Side-chain replacements in a minibinder against a Roadblock/LAMTOR2 domain

The starting design is a 70-residue minibinder modelled against a Roadblock/LAMTOR2 domain-containing protein from a Verrucomicrobiales bacterium. Its first strand pairs with a target strand, while its helix lies across a target helix and the adjoining sheet. All structures and binding effects described here are computed predictions, not experimental measurements.

Target sequence: MTPETRSANLNALRKSGSIYGVMLQRDQEVIYSNLPFTSDKARELSVVTDDIVCFYTKDGQVLDQLSFRYDGGNLVILLKEHHRLVVLHHSAEEVDSIAEAATSFLCDYLTGEAISSFMGSS

Starting design: QETFYVELRYTTEDGKTITREVSMDLDDNYYRVEPLDDDEAEEELEAVIKLARKAMELLDEEFEEEEEEE

Folding the sequences together gives this model.
């Protein structure tokens, strides 16, 4: 299955209204965002997320995913290497499907980025 | 009355995937951490509460704007 097909799965969820918005970060730098909050708010979220990440890292563990739920909405953070993909969504029942599609998207993005860098495009 | 849930999925050095859940009723200051430990649970809870408060702030701002469009 091609990277474009996997990215289409995440976009299909977004079009269905399950996903409200997404933000992709690398080393706390926003690469892409259509979330409805400022970059100051994005930074504040990143700081509190780092506290949790450090809690696991000090024990030699790796935080892969964090999901937050309450009556007002849902937030999922996928973490891989230096990247974070933040997803705001409206359906707690679809958390697993959203996380799977977002993880696939992030893995495809990292693979494409690594290949491009290695090939030395000019 | 608001209850929040945070699910944390992590990988051990062995490569096993483990899921923890933290929940708290903000009106009553109840919370549950699984598995529960004395010192580690307290540090984890403080970090989770900070994240939960920020997340609710972000979500409430979006929800509030949508409601006013009528």
């Amino acid at each position: 299955m091609t990277p474009e097909t996997r990215s289409a799965n995440l976009n299909a969820l977004r079009k269905s209204g399950s996903i409200y918005g997404v933000m992709l970060q690398r080393d706390q730098e926003v690469i892409y965002s259509n979330l409805p909050f400022t970059s100051d708010k994005a930074r504040e979220l990143s700081v509190v997320t780092d506290d949790i990440v450090c809690f696991y890292t000090k024990d030699g563990q790796v935080l892969d995913q964090l999901s937050f739920r309450y009556d007002g909405g849902n937030l999922v953070i996928l973490l891989k290497e230096h990247h974070r993909l933040v997803v705001l969504h409206h359906s707690a029942e679809e958390v697993d499907s959203i996380a799977e599609a977002a993880t696939s998207f992030l893995c495809d993005y990292l693979t494409g980025e690594a290949i491009s860098s290695f090939m030395g495009s000019s | 009355q608001e209850t929040f849930y945070v699910e944390l999925r992590y990988t051990t050095e062995d490569g096993k995937t483990i899921t923890r859940e933290v929940s708290m009723d903000l009106d009553d200051n109840y919370y549950r951490v699984e598995p529960l430990d004395d010192d580690e649970a307290e540090e984890e809870l403080e970090a989770v509460i900070k994240l939960a408060r920020k997340a609710m702030e972000l979500l409430d701002e979006e929800f509030e704007e949508e409601e006013e469009e009528e």

Binder residues 5 to 11 pair through the backbone with target residues 62 to 69. Binder Leu51, Ala55, Met56 and Leu59 cover a largely nonpolar surface that includes target Ile52, Phe68 and Tyr70. Below, residues are the binder's unless marked as the target's, and each variant is compared with the current lead, initially the starting design.

Val48Leu + Leu59Met comes out about level in the prediction and is not kept. Leu48 makes fuller contact with target Ile52, while Met59 exchanges target Phe68 for Leu75 within the same patch. Both sites appear to tolerate a similar nonpolar side chain.

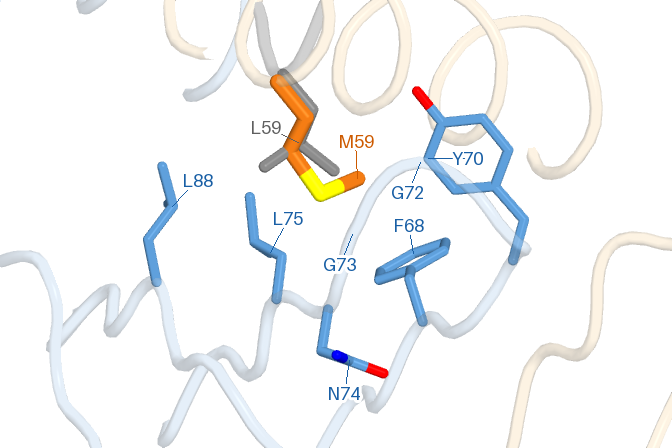
Leu59Met beside target Phe68, Tyr70 and Leu75, with the old side chain gray, the new one orange and target residues blue. Each close-up shows one of several predicted models, with close polar atoms joined by dashes; the text follows the consensus of the predictions, so the two can differ.

Phe4Arg + Glu21Asp is strongly disfavored by the calculation. Phe4 originally rests on target Phe68, and Glu21 forms a salt bridge with target Arg69. The variant cannot be placed reliably, so its contacts are unknown, although both charging a nonpolar site and shortening the acid could hurt.

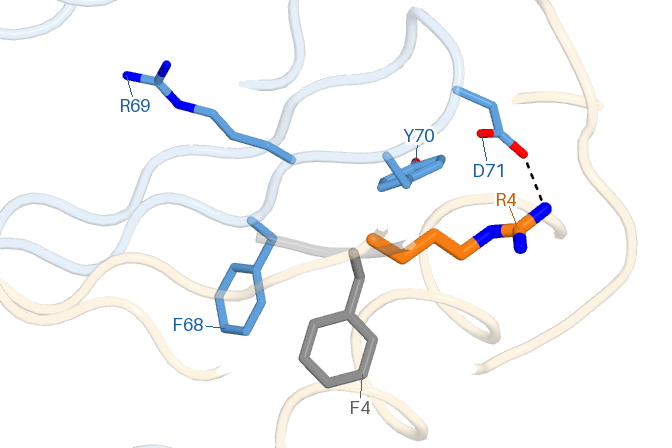
Phe4Arg with target Phe68, Arg69 and Tyr70.

Glu7Lys + Tyr10Phe + Lys54His + Glu61Asp falls behind in the prediction. Lys7 gains a salt bridge to target Asp96, and positions 10 and 61 keep their partners. His54, however, gives up the lysine's packing and its salt bridge to target Glu44, a plausible but unisolated cause.

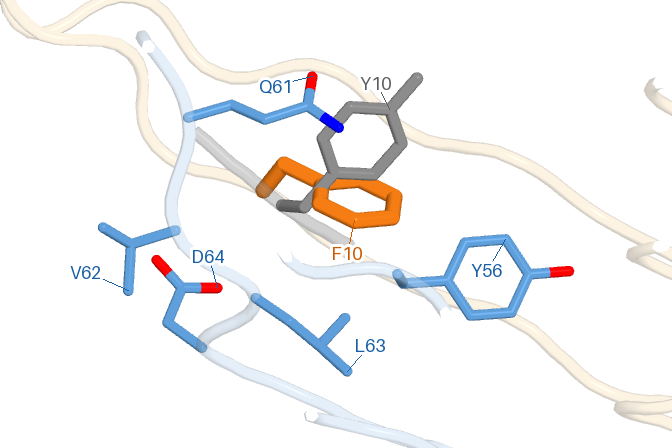
Tyr10Phe beside target Tyr56, Gln61 and Leu63.

Phe4Leu + Tyr10Trp is disfavored by the calculation. Leu4 retains target Phe68 and adds target Tyr70. Trp10 hydrogen-bonds to target Gln61 but leaves target Tyr56, which also loses its bond to Arg20, suggesting that the larger ring fits poorly.

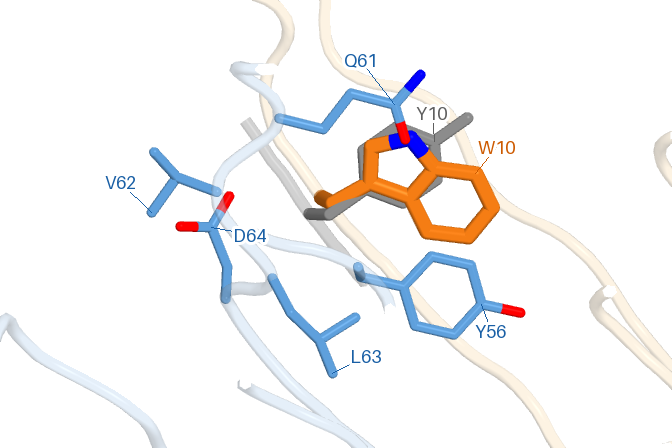
Tyr10Trp with target Tyr56, Gln61 and Leu63.

With Arg20Leu + Val48Leu + Lys54Arg + Glu62Asp, the design comes out far behind in the prediction. Leu48 reaches target Tyr56, Arg54 keeps the salt bridge to target Glu44, and Asp62 gains one to target Lys41. Leu20 cannot reproduce the arginine's hydrogen bond to target Tyr56, which may contribute to the drop.

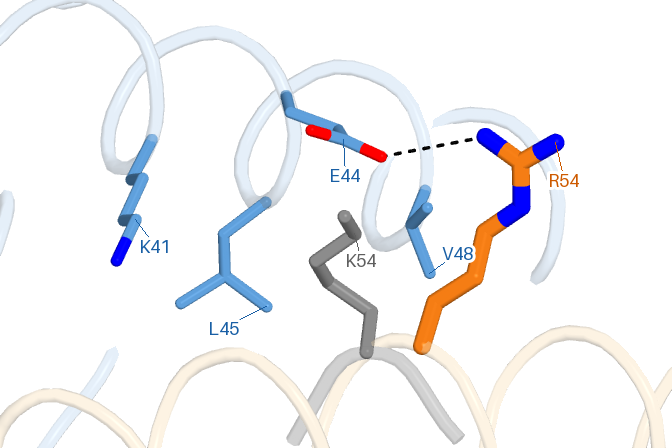
Lys54Arg near target Lys41, Glu44 and Val48.

Tyr5Asp + Glu7Lys + Leu8Ala + Leu58Met is heavily disfavored by the calculation. Backbone pairing survives at positions 5 and 7, but the binder shifts. Ala8 only grazes target Leu63 and Leu66, and Met58 loses the leucine's hold on target Phe37, Lys41 and Leu45. Lost packing probably outweighs the new salt bridge from Asp5 to target Arg69.

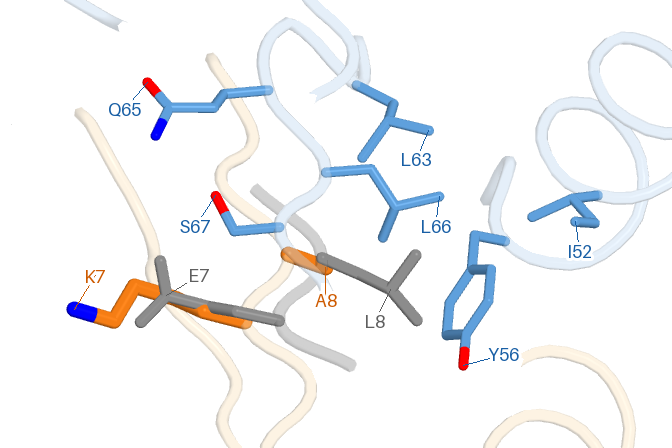
Leu8Ala and Glu7Lys with target Leu63, Leu66 and Ser67.

Gln1Asn + Thr3Val + Lys54Glu lands far behind in the prediction. Positions 1 and 3 have little contact to lose, whereas Glu54 leaves the target helix and the binder moves. Repulsion from target Glu44, formerly the lysine's partner, is a reasonable inference.

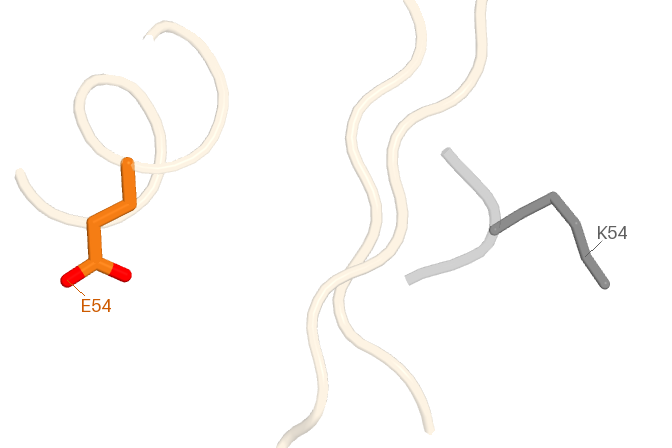
Lys54Glu, with the old binder laid onto the new pose.

For Arg9Lys + Met56Ile, the calculation is essentially indifferent, and the current lead stands. Hydrogen bonds from position 9's side chain to target Gln65 and from position 56's backbone to target Tyr70 disappear. Strand pairing and packing persist and seem to suffice.

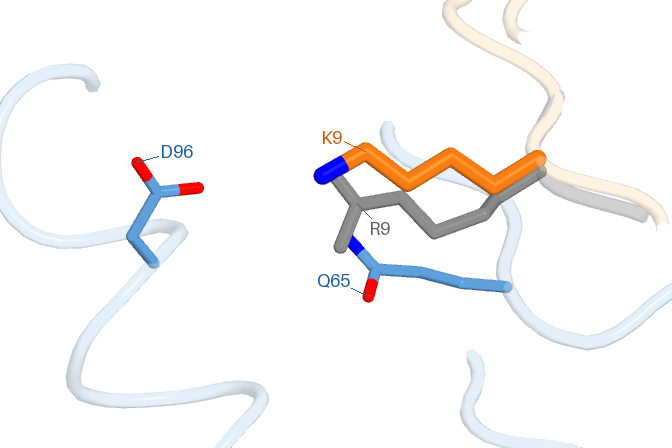
Arg9Lys with target Gln65 and Asp96.

Glu2Arg + Glu44Lys + Glu62Asp + Glu66Leu comes out ahead in the prediction and becomes the current lead. Two previously unengaged positions join the interface: Arg2 hydrogen-bonds to target Tyr70, and Leu66 lies against target Tyr20 and Leu88. Lys44 trades a hydrogen bond with target Tyr56 for one with target Gln61 and a salt bridge to target Asp59. Asp62 leaves target Tyr20 and pairs with target Lys41. Charge matching and added nonpolar contact may both help, but the binder also shifts, and no single replacement can be credited.

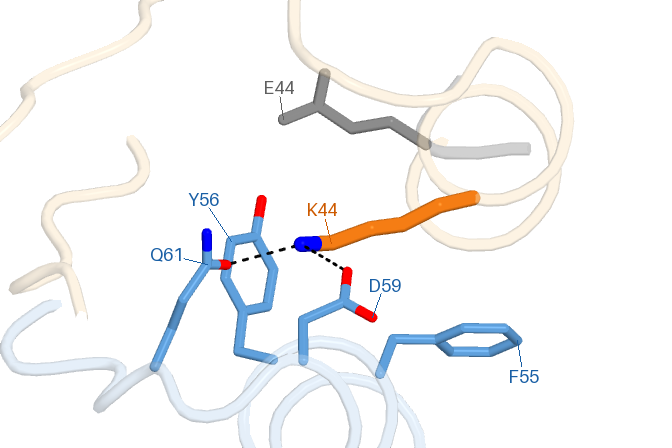
Glu44Lys with target Phe55, Tyr56, Asp59 and Gln61, the old binder laid onto the new pose.

Thr12Tyr + Leu51Ile + Ala52Tyr + Phe63Asp is sharply disfavored by the calculation. In the current lead, Phe63 occupies the patch around target Phe68, Tyr70 and Leu75, which the charged aspartate abandons. Tyr52 reaches that patch in a shifted pose, Ile51 repacks, and Tyr12 makes no lasting contact. Removing the ring at 63 and enlarging position 52 could both be costly.

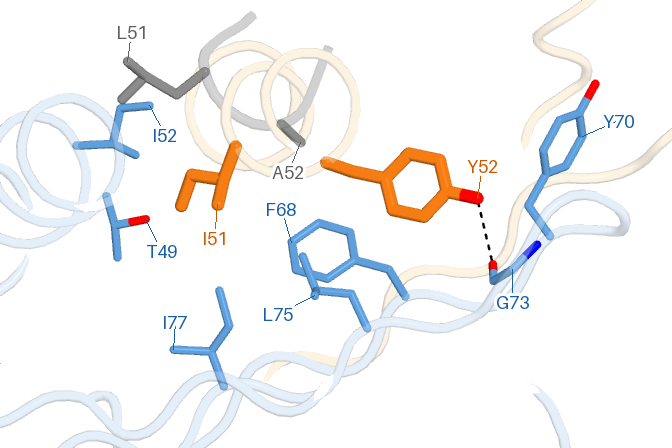
Leu51Ile and Ala52Tyr with target Ile52, Phe68 and Tyr70, the old binder laid onto the new pose.

Leu58Ile + Phe63Leu + Glu70Asn roughly ties in the prediction and is set aside. Ile58 stays on the target helix, and position 70 remains unengaged. Leu63 touches only target Tyr70 and Gly72, much less than phenylalanine covers, and the contacts do not explain why this costs so little.

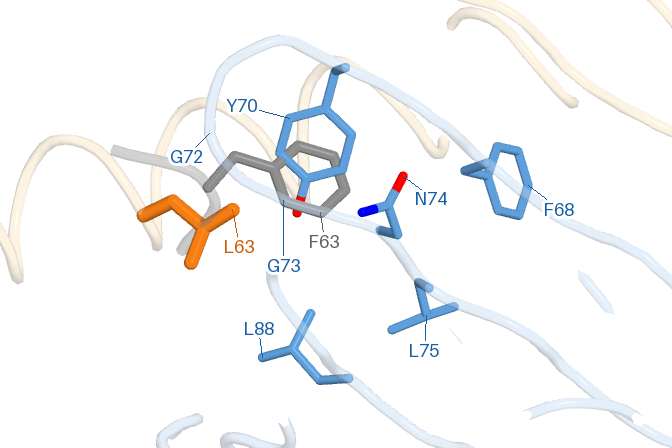
Phe63Leu beside target Phe68, Tyr70, Gly72 and Leu75.

Tyr10Met + Ala47Trp + Ala52Leu is neither favored nor disfavored by the calculation, leaving the current lead in place. Met10 preserves the tyrosine's contacts with target Tyr56, Gln61 and Leu63, so a ring seems dispensable there. Trp47 loses the alanine's contact with target Phe55, while Leu52 settles against target Ile52.

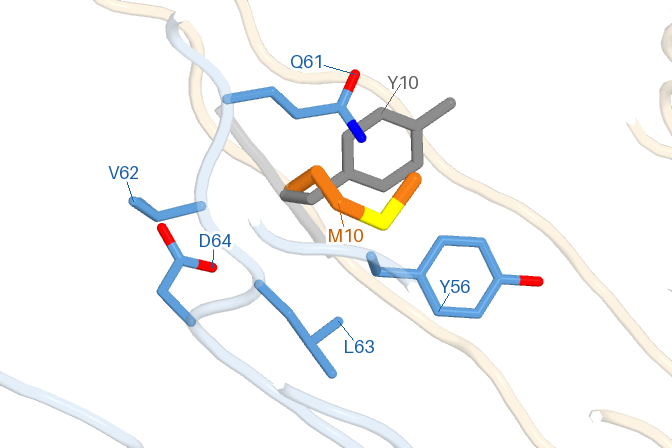
Tyr10Met with target Tyr56, Gln61 and Leu63.

Glu7Asp + Leu8Asp + Glu13Lys + Phe63Leu trails far behind in the prediction. Asp7 gains a salt bridge to target Arg69, but Lys13 loosens from target Gly60 and Leu63 leaves its patch for target Tyr20. Asp8 hydrogen-bonds to target Tyr56 while losing target Leu63 and Leu66. A charge beside those leucines is probably expensive.

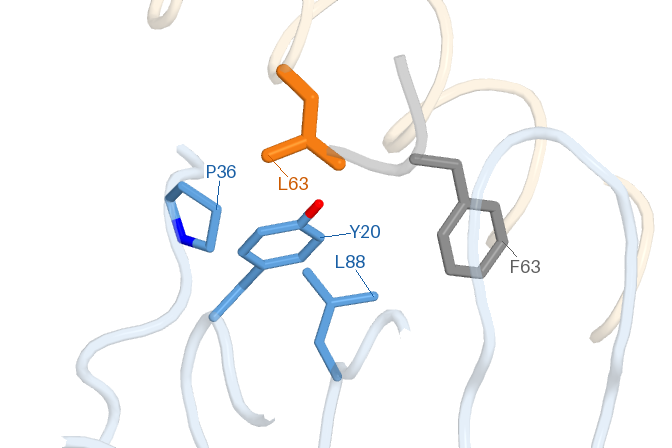
Phe63Leu with target Tyr20, Pro36 and Leu88, the old binder laid onto the new pose.

Leu8Thr + Val48Leu + Glu67Ala is favored by the calculation and is carried forward. Thr8 gives up target Leu66 but hydrogen-bonds to target Tyr56 and, unlike alanine or aspartate, stays packed against target Leu63. Leu48 keeps the valine's contact with target Phe55. Ala67 rests on target Asp71, where the glutamate brought like charges together, so relieved repulsion may contribute.

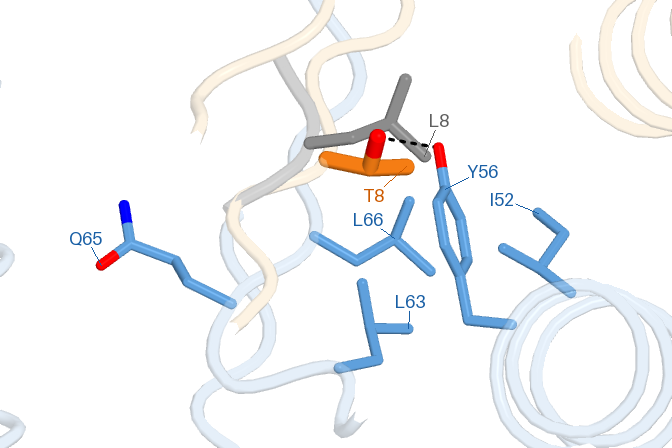
Leu8Thr beside target Tyr56, Leu63 and Leu66.

Glu7Asp + Glu70Asn moves ahead in the prediction and becomes the current lead. Asp7 keeps its backbone pairing and adds a hydrogen bond to target Ser67 and a salt bridge to target Arg69, while Arg9 gains a salt bridge to target Asp64. Position 70 switches its hydrogen bond from target His90 to target Tyr20. The richer polar network along the strand may explain the gain, although each replacement also appears in an earlier variant that does not advance.

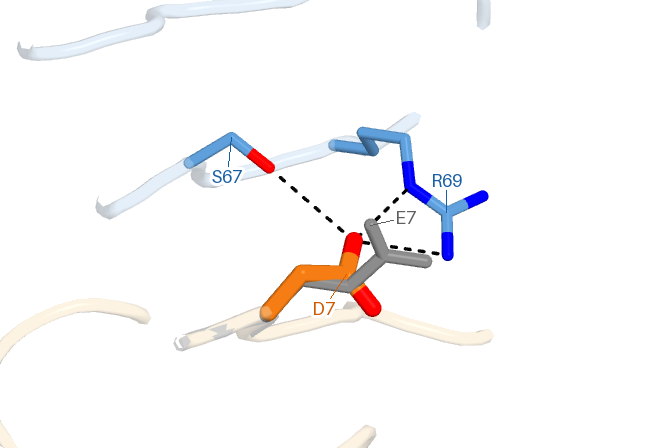
Glu7Asp with target Ser67 and Arg69.

Arg9Phe + Leu26Val + Asp60Ser is strongly disfavored by the calculation. Phe9 maintains strand pairing but cannot supply the arginine's salt bridge to target Asp64 or its side-chain hydrogen bond to target Gln65. The smaller Val26 and Ser60 both lose target Tyr70, so the penalty may be shared.

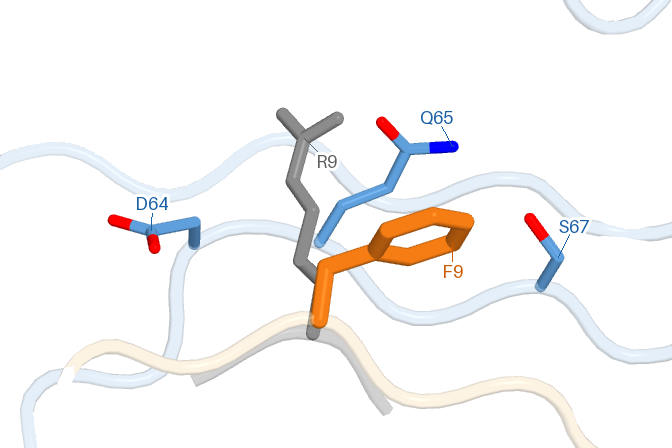
Arg9Phe beside target Asp64, Gln65 and Ser67.

The best design overall carries Glu2Arg + Glu7Asp + Leu8Thr + Glu44Lys + Val48Leu + Glu62Asp + Glu66Leu + Glu67Ala + Glu70Asn. It comes out far ahead of the start in the prediction, with a confidently modelled interface.

Final design: QRTFYVDTRYTTEDGKTITREVSMDLDDNYYRVEPLDDDEAEEKLEALIKLARKAMELLDEDFEELAEEN

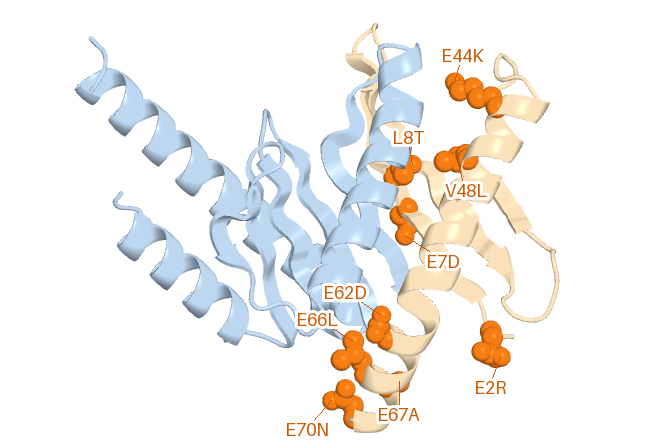
The final complex, with the target pale blue, the binder pale orange and side chains that differ from the start as orange spheres.

Against this target, the predictions favor a paired strand at positions 5 to 11 together with nonpolar cover for the target's sheet and helix. Phe4, Val6, Ala55, Leu59 and Phe63 gather around target Phe68, Leu48 and Leu51 meet the target helix, and Leu66 extends the interface to target Tyr20 and Leu88. Position 8 does best with an uncharged side chain that reaches target Leu63, and position 10 accommodates tyrosine or methionine.

Around this core, the predictions favor complementary charges: Asp7 and Glu21 for target Arg69, Arg9 for target Asp64, Lys44 for target Asp59, Lys54 for target Glu44 or Asp51, and Asp62 for target Lys41, with neutral Ala67 beside target Asp71. Because every variant combines replacements, these preferences remain inferences. On that basis, the predictions argue against charges at positions 4, 8 and 63, tryptophan at 10, replacing Lys54, and removing the positive charge at 9.